A phenylalanine sits on a strand of the target, a 4-vinyl reductase 4VR domain-containing protein from unclassified Candidatus Altiarchaeales, with the side chains of a nanobody gathered around its ring.

Target sequence: MESIQLEREEILEIKKLINSILGKSARGLFYSIGQIIGRNIAKKAMNKNREKYFNKAGDIILKRNIAEFISFEGDVITTKNCVEVLDEKKIASDANKCHIMRGLIVALYEVYQNKKRYCEELECQSLGAERCVFKIEKEAF

Starting nanobody: QVQLVESGGGLVQAGGSLRLSCAASGFTIKNKAVAWYRQAPGKEREWVAAIYHSGSVTKYADSVKGRFTISRDNAKNTVYLQMNSLKPEDTAVYYCYVFTRRDYWGQGTQVTVSA

Modelled complex:
């Protein structure tokens, strides 16, 4: 099974189109898309050792250019220049957040921990932060 | 205090070799992505090489591929850049960069390659 290459600009344009059609409803779709990607990475990275699991997952993410950098530090995950980061400064808006990356990250934690989780983006480069910061939360209603 | 200290730069003739070191203190480089960047006079800083979280995955800029090797020694908390077959166009200040919740940059080490 071979992978294909997409350009970052193509992903951003697809995301922009979906946002224009679905508005607020797009965030849940992007989160679900991210979970599909994250589950596939989790399968390839699976290891009994937690440190080795996240190291492998990080290596895959960077090798595939999903982000330029990623760091897993407990339940806090930091990225730089992930595929969803917009090139221009944007006004704070939930639509501009990295919802695909949120889904990818939550899937890594859910698969490893075998528990339902939620991923929140606390800081986002598209909204002016120096980096994106994500946090894994217990699922709440 | 968090610190990155590069060393190993200097003057070398074309075709020669140098090994740069980046020693970290105040945090561990194990399980972190580490990169080398360089900046030639009058040019923008450019990426050179990276070693990823496990230490077994590396990437190189096309201009240095086959000549430079990045490696990591977790016991010494140090990353190396072995530079072989050096060319005058490799002349630059070389910077170590470690990605964590914060950006950590070294102060840089000068590499000068004479014809």
């Amino acid at each position: 099974m071979e992978s294909i290459q997409l350009e970052r600009e193509e992903i951003l344009e697809i995301k922009k189109l979906i946002n224009s059609i679905l508005g607020k409803s797009a965030r849940g779709l992007f989160y679900s898309i991210g979970q599909i990607i994250g589950r596939n990475i989790a399968k390839k990275a699976m290891n009994k050792n937690r440190e080795k699991y996240f190291n492998k997952a990080g290596d895959i993410i960077l090798k595939r250019n999903i982000a330029e950098f990623i760091s897993f530090e407990g339940d806090v995950i930091t990225t730089k220049n992930c595929v969803e980061v917009l090139d221009e400064k944007k006004i704070a808006s939930d639509a501009n957040k990295c919802h695909i990356m949120r889904g990818l990250i939550v899937a890594l934690y859910e698969v490893y921990q075998n528990k339902k989780r939620y991923c929140e983006e606390l800081e986002c480069q598209s909204l002016g932060a120096e980096r994106c910061v994500f946090k894994i939360e217990k699922e709440a209603f | 205090q968090v610190q990155l200290v590069e060393s190993g730069g200097g003057l070398v003739q074309a075709g020669g070799s140098l090994r740069l070191s980046c020693a970290a203190s105040g945090f561990t480089i194990k399980n972190k992505a580490v990169a080398w960047y360089r900046q030639a006079p009058g040019k923008e800083r450019e990426w050179v090489a990276a070693i990823y979280h496990s230490g077994s995955v590396t990437k190189y800029a096309d201009s240095v591929k086959g000549r430079f090797t990045i490696s990591r020694d977790n016991a010494k908390n140090t990353v190396y850049l072995q530079m072989n077959s050096l060319k005058p166009e490799d002349t630059a200040v070389y910077y170590c960069y470690v990605f964590t919740r914060r950006d950590y940059w070294g102060q840089g080490t000068q590499v000068t390659v004479s014809a």

All structures and outcomes here are computed, not measured. Residues are numbered sequentially along each chain, without an antibody numbering scheme.

That phenylalanine is target Phe69. The binder's CDR3 loop lies across the surrounding strands, while CDR1 and CDR2 meet a helical surface bearing target Glu51, Asn55, Asp59 and Leu62. Each candidate is made from, and compared with, the best design so far, called the incumbent.

## Candidate 1

In CDR3, binder Tyr97 rests against target Phe69, and the backbone of Thr100 hydrogen-bonds to target Arg131. Does Y97F/T100R help or hurt?

Result: It hurts predicted binding, so the starting design stays. Phe97 still meets Phe69, but Arg100 loses the backbone bond and only grazes target Ser71 and Glu73. That loss may be responsible, though neither mutation is tested alone.

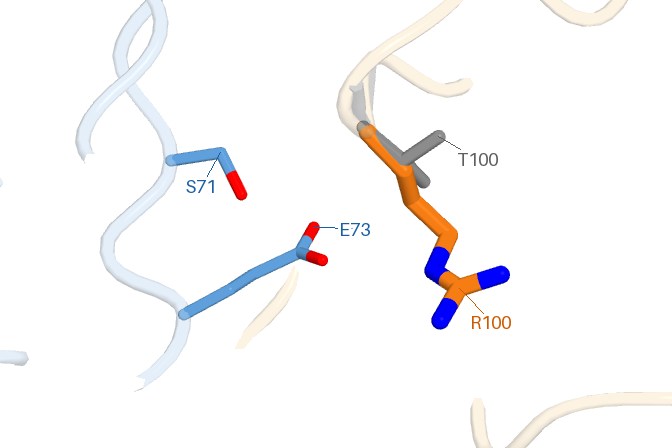
T100R beside target Ser71 and Glu73, with the old side chain gray, the new one orange and target residues blue. Dashes in these pictures mark polar contacts in a single prediction; some don't hold up in repeat predictions, and the text doesn't count them.

## Candidate 2

In CDR2, binder Tyr52 leans on target Leu62, and binder Lys59 hydrogen-bonds to target Asn65. Would Y52R/K59V harm binding?

Result: Yes, predicted binding suffers badly, and the pair is dropped. The binder cannot be placed reliably, so its new contacts are unknown. Losing an aromatic ring and a hydrogen-bond donor together may leave CDR2 poorly anchored.

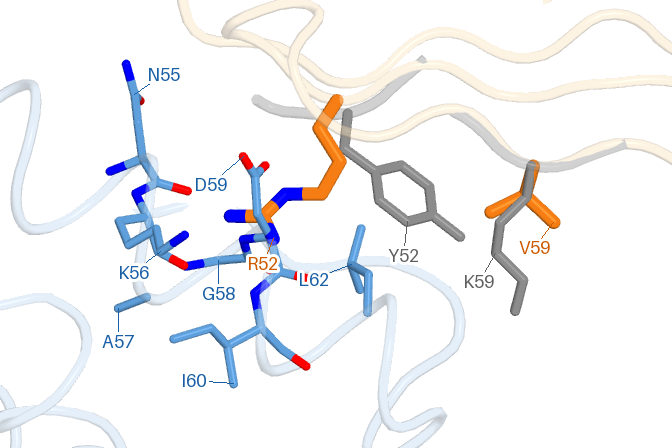
Y52R/K59V laid onto the incumbent's pose, near target Asn55, Asp59 and Leu62.

## Candidate 3

Binder Tyr52 contacts target Leu62, while Ser56, also in CDR2, just brushes target Asp59. Does Y52W/S56P strengthen binding?

Result: No, modelled binding gets weaker, and the incumbent holds. Trp52 reaches target Asp59, Leu62 and Lys63, but Pro56 makes no lasting contact and binder Val57 loses Asp59. Either the bulkier ring or proline's constrained backbone could be distorting the loop.

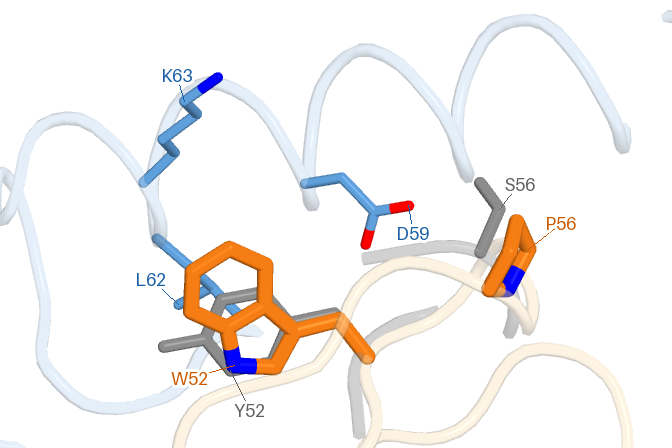
Y52W/S56P with target Asp59, Leu62 and Lys63.

## Candidate 4

Binder Ser56 sits at the edge of target Asp59, and binder Tyr97 lies against target Phe69. Would S56F/Y97R count as affinity maturation?

Result: No, it sharply erodes predicted affinity and is discarded. No dependable complex emerges. Replacing an aromatic partner of Phe69 with a charged side chain is a plausible cause, but the added bulk at position 56 cannot be excluded.

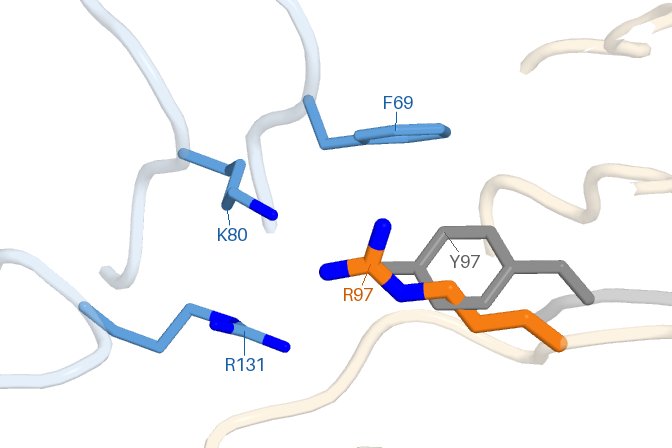
Y97R among target Phe69, Lys80 and Arg131.

## Candidate 5

In CDR2, binder Val57 presses against target Asp59, which its neighbor Ser56 only skims. Does S56H/V57R help or hurt?

Result: It hurts greatly in the prediction, and the incumbent stands. Arginine near an aspartate suggests a salt bridge, yet no trustworthy pose supports one. The space may suit compact valine better than a long, flexible chain, although His56 could also contribute.

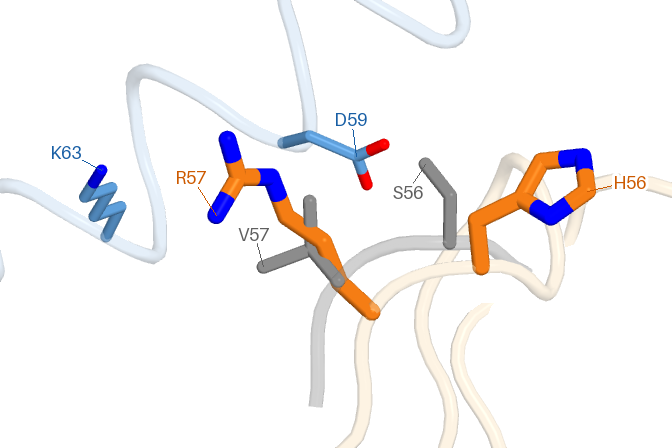
S56H/V57R near target Asp59 and Lys63.

## Candidate 6

Binder Ser54 in CDR2 hydrogen-bonds to target Asp59 through both its backbone and its hydroxyl. Is S54R a risk to binding?

Result: Yes, computed binding suffers severely, so serine stays. The complex is too uncertain to inspect. A short hydroxyl side chain and a backbone amide can grip a carboxylate together, a geometry that arginine probably cannot reproduce despite its complementary charge.

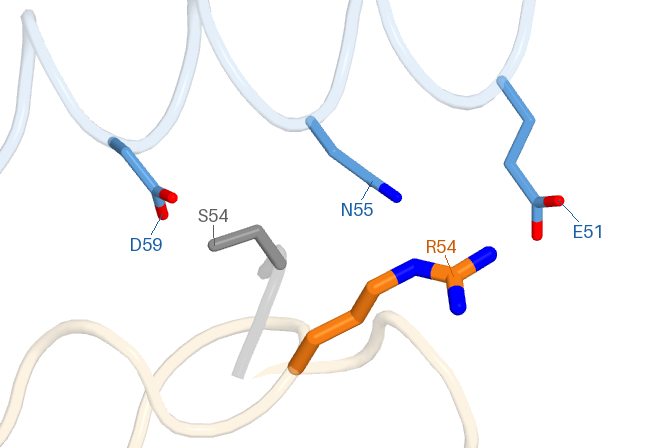
S54R with target Glu51, Asn55 and Asp59.

## Candidate 7

Binder His53 in CDR2 nestles against target Asn55, Gly58 and Leu62, hydrogen-bonding to Asp59 and the Ile70 backbone. Binder Phe99 in CDR3 covers target Phe69 to Ser71 and Thr78 to Lys80. Does H53T/F99I strengthen binding?

Result: No, predicted binding gets much weaker, with no reliable pose, and the pair is rejected. Both replacements are smaller and branch close to the backbone, so either might fit its surface poorly.

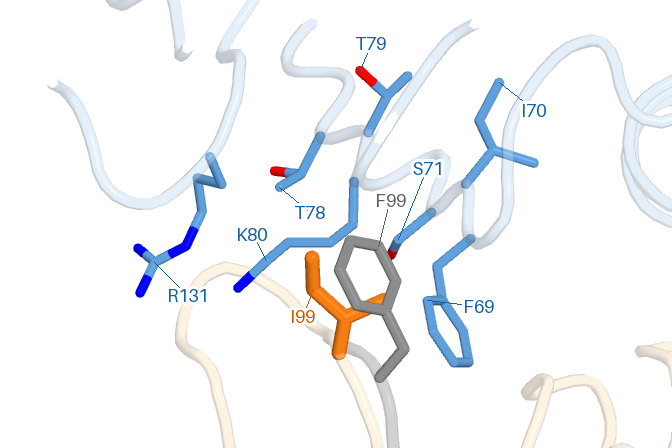
F99I over the target strands bearing Phe69, Ser71, Thr78 and Lys80.

## Candidate 8

Binder Tyr52 touches target Leu62, and binder His53 links the target helix to the backbone of target Ile70. Is Y52F/H53L an affinity-maturing change?

Result: Yes, predicted affinity matures, and this becomes the incumbent. Phe52 contacts target Asp59, Leu62 and Lys63. Leu53 gives up the Ile70 bond and the Gly58 and Leu62 contacts, but keeps Asn55 and its backbone bond to Asp59 while reaching target Phe72. Better hydrophobic packing is a likely reason, though the credit cannot be divided.

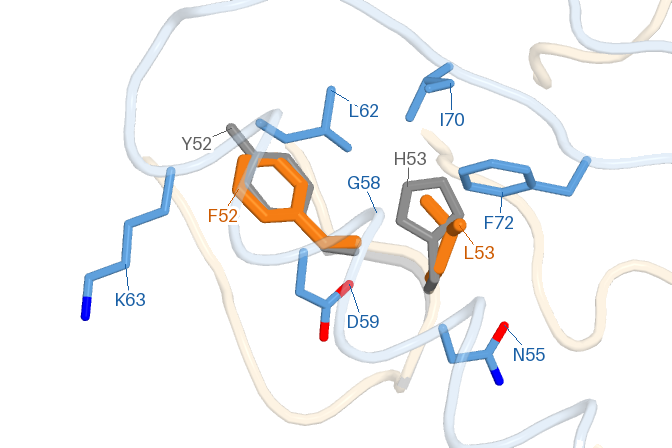
Y52F/H53L with target Asn55, Asp59, Leu62, Lys63 and Phe72.

## Candidate 9

Binder Asn31 in CDR1 hydrogen-bonds to target Glu51 and Asn55. Binder Arg101 in CDR3 lies along target Glu73 and Val76, its backbone bonding to Glu73 and Arg131. Does N31G/R101L help or hurt?

Result: Neither, by prediction, so the incumbent is kept. Gly31 merely grazes Asn55. Leu101 preserves the packing and the Arg131 bond, and binder Phe99 now touches Arg131 too. Position 101 may depend more on its hydrocarbon portion than on its charge.

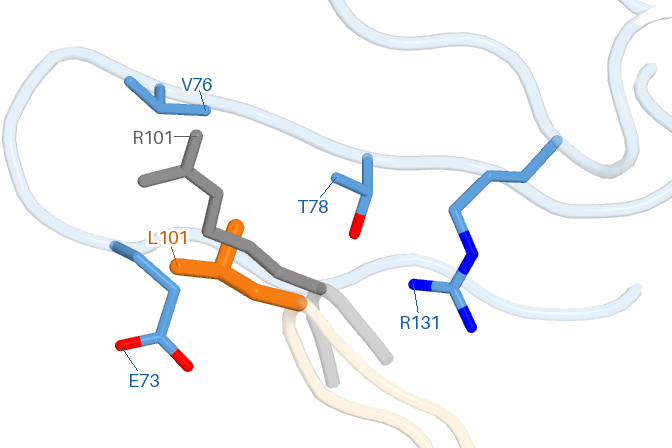
R101L beside target Glu73, Val76, Thr78 and Arg131.

## Candidate 10

Binder Val57 abuts target Asp59, and the backbone of binder Thr100 bonds to target Arg131. Would V57D/T100P damage binding?

Result: Yes, modelled binding suffers heavily, and neither mutation is kept. Pro100 retains the bond and meets target Ser71, but Asp57 puts a negative charge beside Asp59. The binder shifts, losing the salt bridge from its Lys30 to target Glu51, along with Arg101's backbone bond to target Glu73 and contact with Val76. Repulsion is a likely cause, possibly compounded by proline's rigidity.

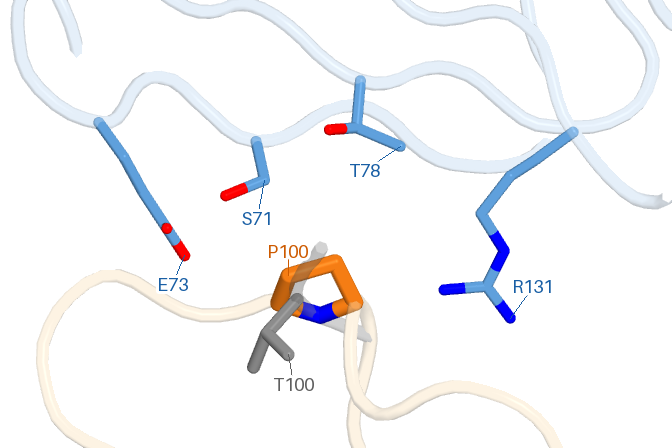
T100P with target Ser71, Glu73, Thr78 and Arg131.

## Candidate 11

Binder Lys59 extends from CDR2 to hydrogen-bond with Asn65 in a target loop. Does K59H strengthen binding?

Result: No, computed binding gets weaker, and lysine remains. His59 has no consistent contact with the target, probably because it is too short to span the gap to Asn65.

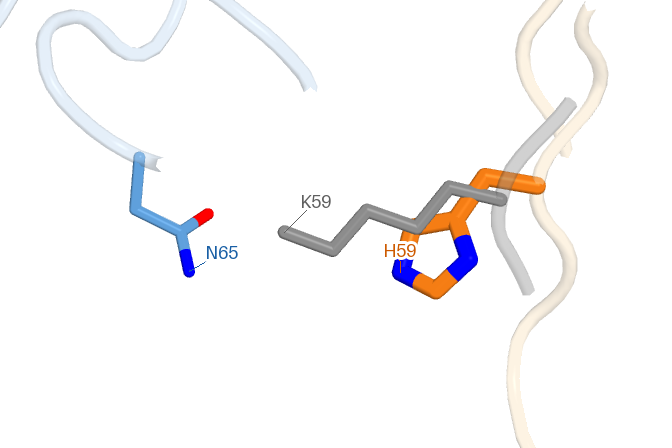
K59H and target Asn65.

## Candidate 12

Binder Lys32 in CDR1 has no stable partner on the target. Would K32Y mature affinity?

Result: Yes, predicted affinity rises, and K32Y joins the incumbent. Tyr32 settles against target Ser71 and Glu73 and hydrogen-bonds to Glu73. Elsewhere, binder Leu53 gains target Gly58, while binder Asn31 loses its packing against target Asn55. Tyrosine seems to suit this polar strand surface by offering both a flat ring and a hydroxyl.

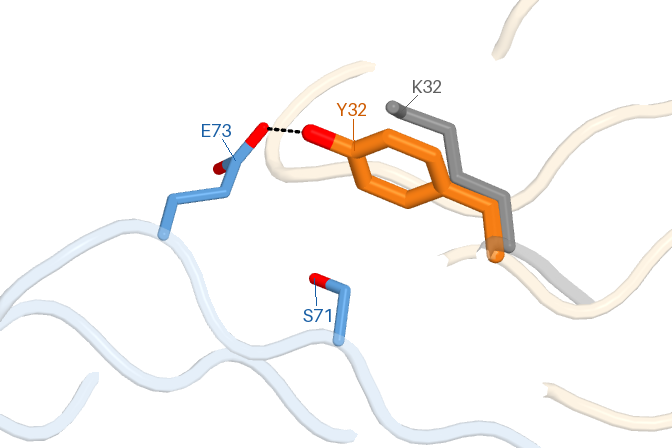
K32Y with target Ser71 and Glu73.

## Candidate 13

Binder Asn31 still hydrogen-bonds to target Glu51 and Asn55. Does N31G alone help or hurt?

Result: Neither; predicted binding is about the same, and the incumbent continues. Gly31 loses both bonds and keeps only a glancing contact with Asn55. Such bonds may be worth little because water can satisfy the same groups.

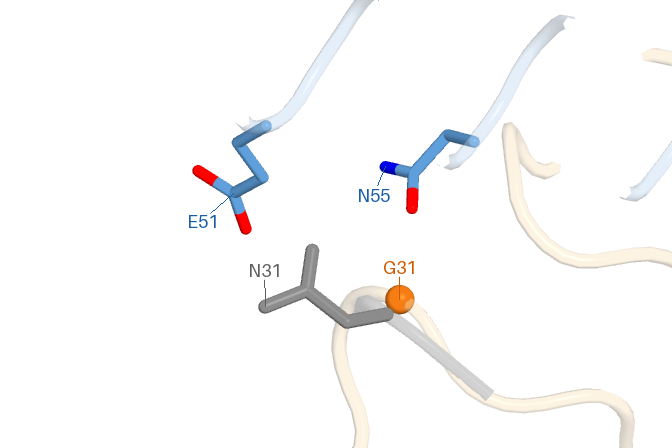
N31G near target Glu51 and Asn55.

## Candidate 14

The ring of binder Phe52 rests on target Asp59, Leu62 and Lys63. Does F52D come at a cost to binding?

Result: Yes, expected binding falls steeply, so phenylalanine stays. Asp52 loses Leu62 and Lys63 and sits against the like-charged Asp59, which binder Val57 no longer touches. A new bond from binder Lys59 to the target Leu62 backbone does not compensate. Lost hydrophobic contact and repulsion probably act together.

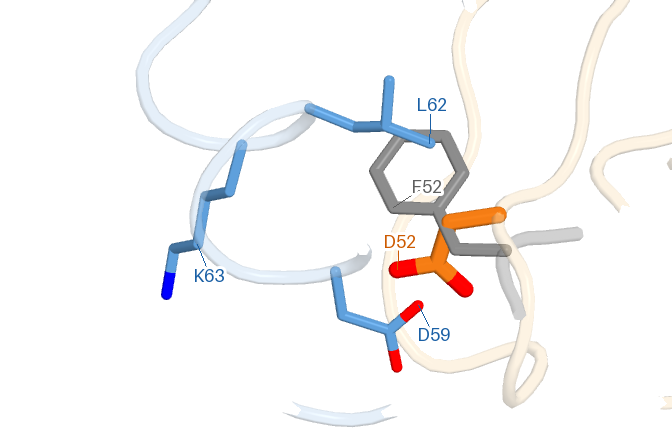
F52D facing target Asp59, Leu62 and Lys63.

## Candidate 15

In CDR1, binder Thr28 makes no persistent target contact, while Asn31 bonds to target Glu51 and Asn55. Does T28S/N31G strengthen binding?

Result: No, modelled binding stays about level, and the incumbent is unchanged. Ser28 also finds no partner, and Gly31 again just brushes Asn55. Both positions appear to tolerate a smaller residue.

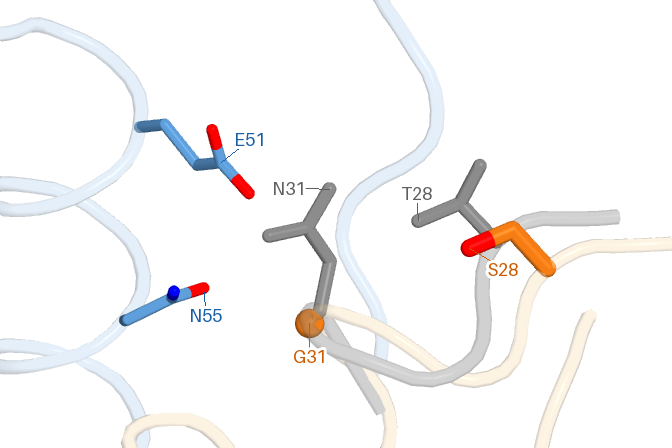
T28S/N31G with target Glu51 and Asn55.

## Candidate 16

Binder Val57 sets its small nonpolar side chain against target Asp59. Would V57N qualify as affinity maturation?

Result: No, it greatly erodes predicted affinity, and valine is retained. Without a credible pose, contacts cannot explain why. Because asparagine is neutral, charge repulsion cannot be the whole story at position 57; valine's branched, hydrophobic shape may support CDR2 itself.

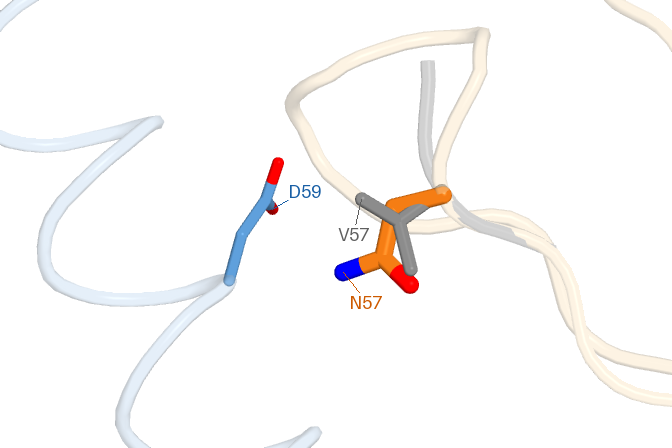
V57N laid onto the incumbent's pose beside target Asp59.

## Candidate 17

Binder Tyr32 covers target Ser71 and Glu73 and hydrogen-bonds to the latter. Does Y32G help or hurt?

Result: It hurts predicted binding severely, and tyrosine stays. Gly32 loses these contacts, binder Asn31 loses its bonds to target Glu51 and Asn55, and binder Leu53 leaves target Gly58. Beyond removing the ring, glycine may loosen CDR1.

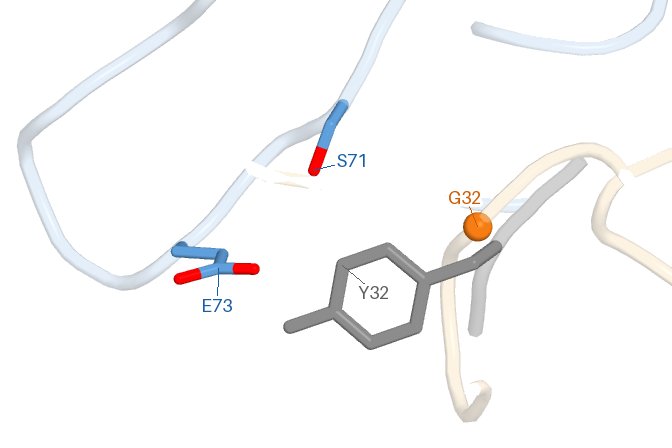
Y32G beside target Ser71 and Glu73.

## Candidate 18

Binder Ser56 scarcely reaches target Asp59, while binder Phe99 spans target Phe69 to Ser71 and Thr78 to Lys80. Would S56M/F99L harm binding?

Result: No, it is predicted to help, and it becomes the incumbent. Met56 has no regular target contact. Leu99 keeps Phe69 and Thr78 to Lys80 but releases Ile70 and Ser71. The backbone of binder Thr100 switches from target Arg131 to Ser71, binder Arg101 loses its backbone bonds, and binder Leu53 gains target Leu62. Leucine may let CDR3 settle differently on the strands, though an indirect effect of Met56 remains possible.

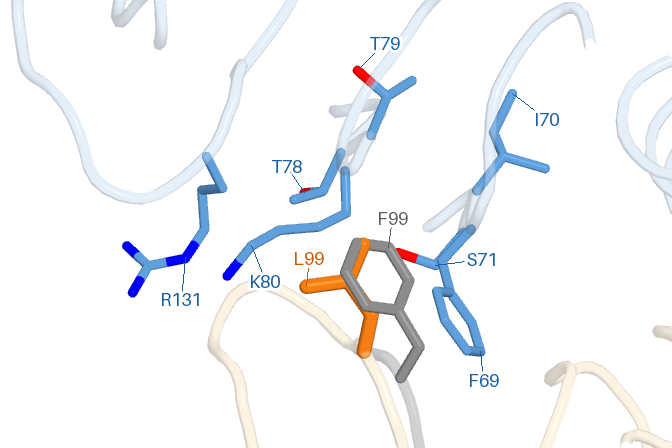
F99L with target Phe69, Ser71, Thr78, Lys80 and Arg131.

## What the target wants

The best design overall carries K32Y/Y52F/H53L/S56M/F99L. It is predicted to bind far better than the starting nanobody, with a confidently modelled interface.

Final sequence: QVQLVESGGGLVQAGGSLRLSCAASGFTIKNYAVAWYRQAPGKEREWVAAIFLSGMVTKYADSVKGRFTISRDNAKNTVYLQMNSLKPEDTAVYYCYVLTRRDYWGQGTQVTVSA

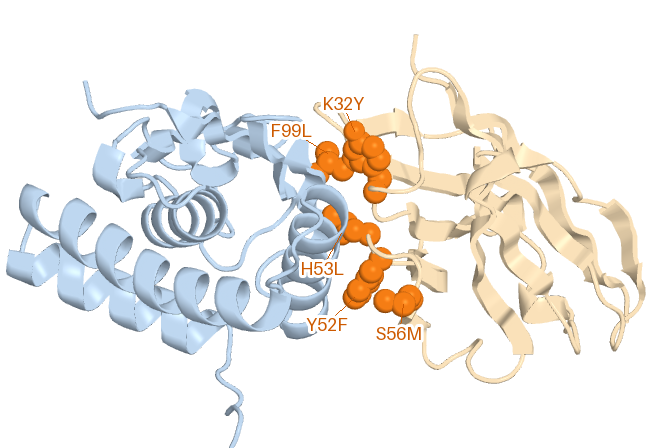
The final complex, with the target pale blue, the binder pale orange and side chains that differ from the start as orange spheres.

The predictions favor a closely fitted CDR2 on the target helix around Asp59 and Leu62. That means hydrophobic binder residues at 52 and 53, best as phenylalanine paired with leucine, serine at 54 to grip Asp59, valine at 57, and lysine at 59 to reach target Asn65.

On the strands, they favor binder Tyr32 against target Ser71 and Glu73, with an aromatic residue at 97 and leucine at 99 beside target Phe69, although leucine is tested only together with Met56. Binder positions 28, 31 and 101 appear tolerant of the mutations tried.

They disfavor acidic residues near target Asp59, polar replacements for binder Val57, and glycine at 32. Arginine in CDR2 is no shortcut either: every candidate placing it there is predicted to bind far worse, suggesting that fit around Asp59 matters more than opposite charge.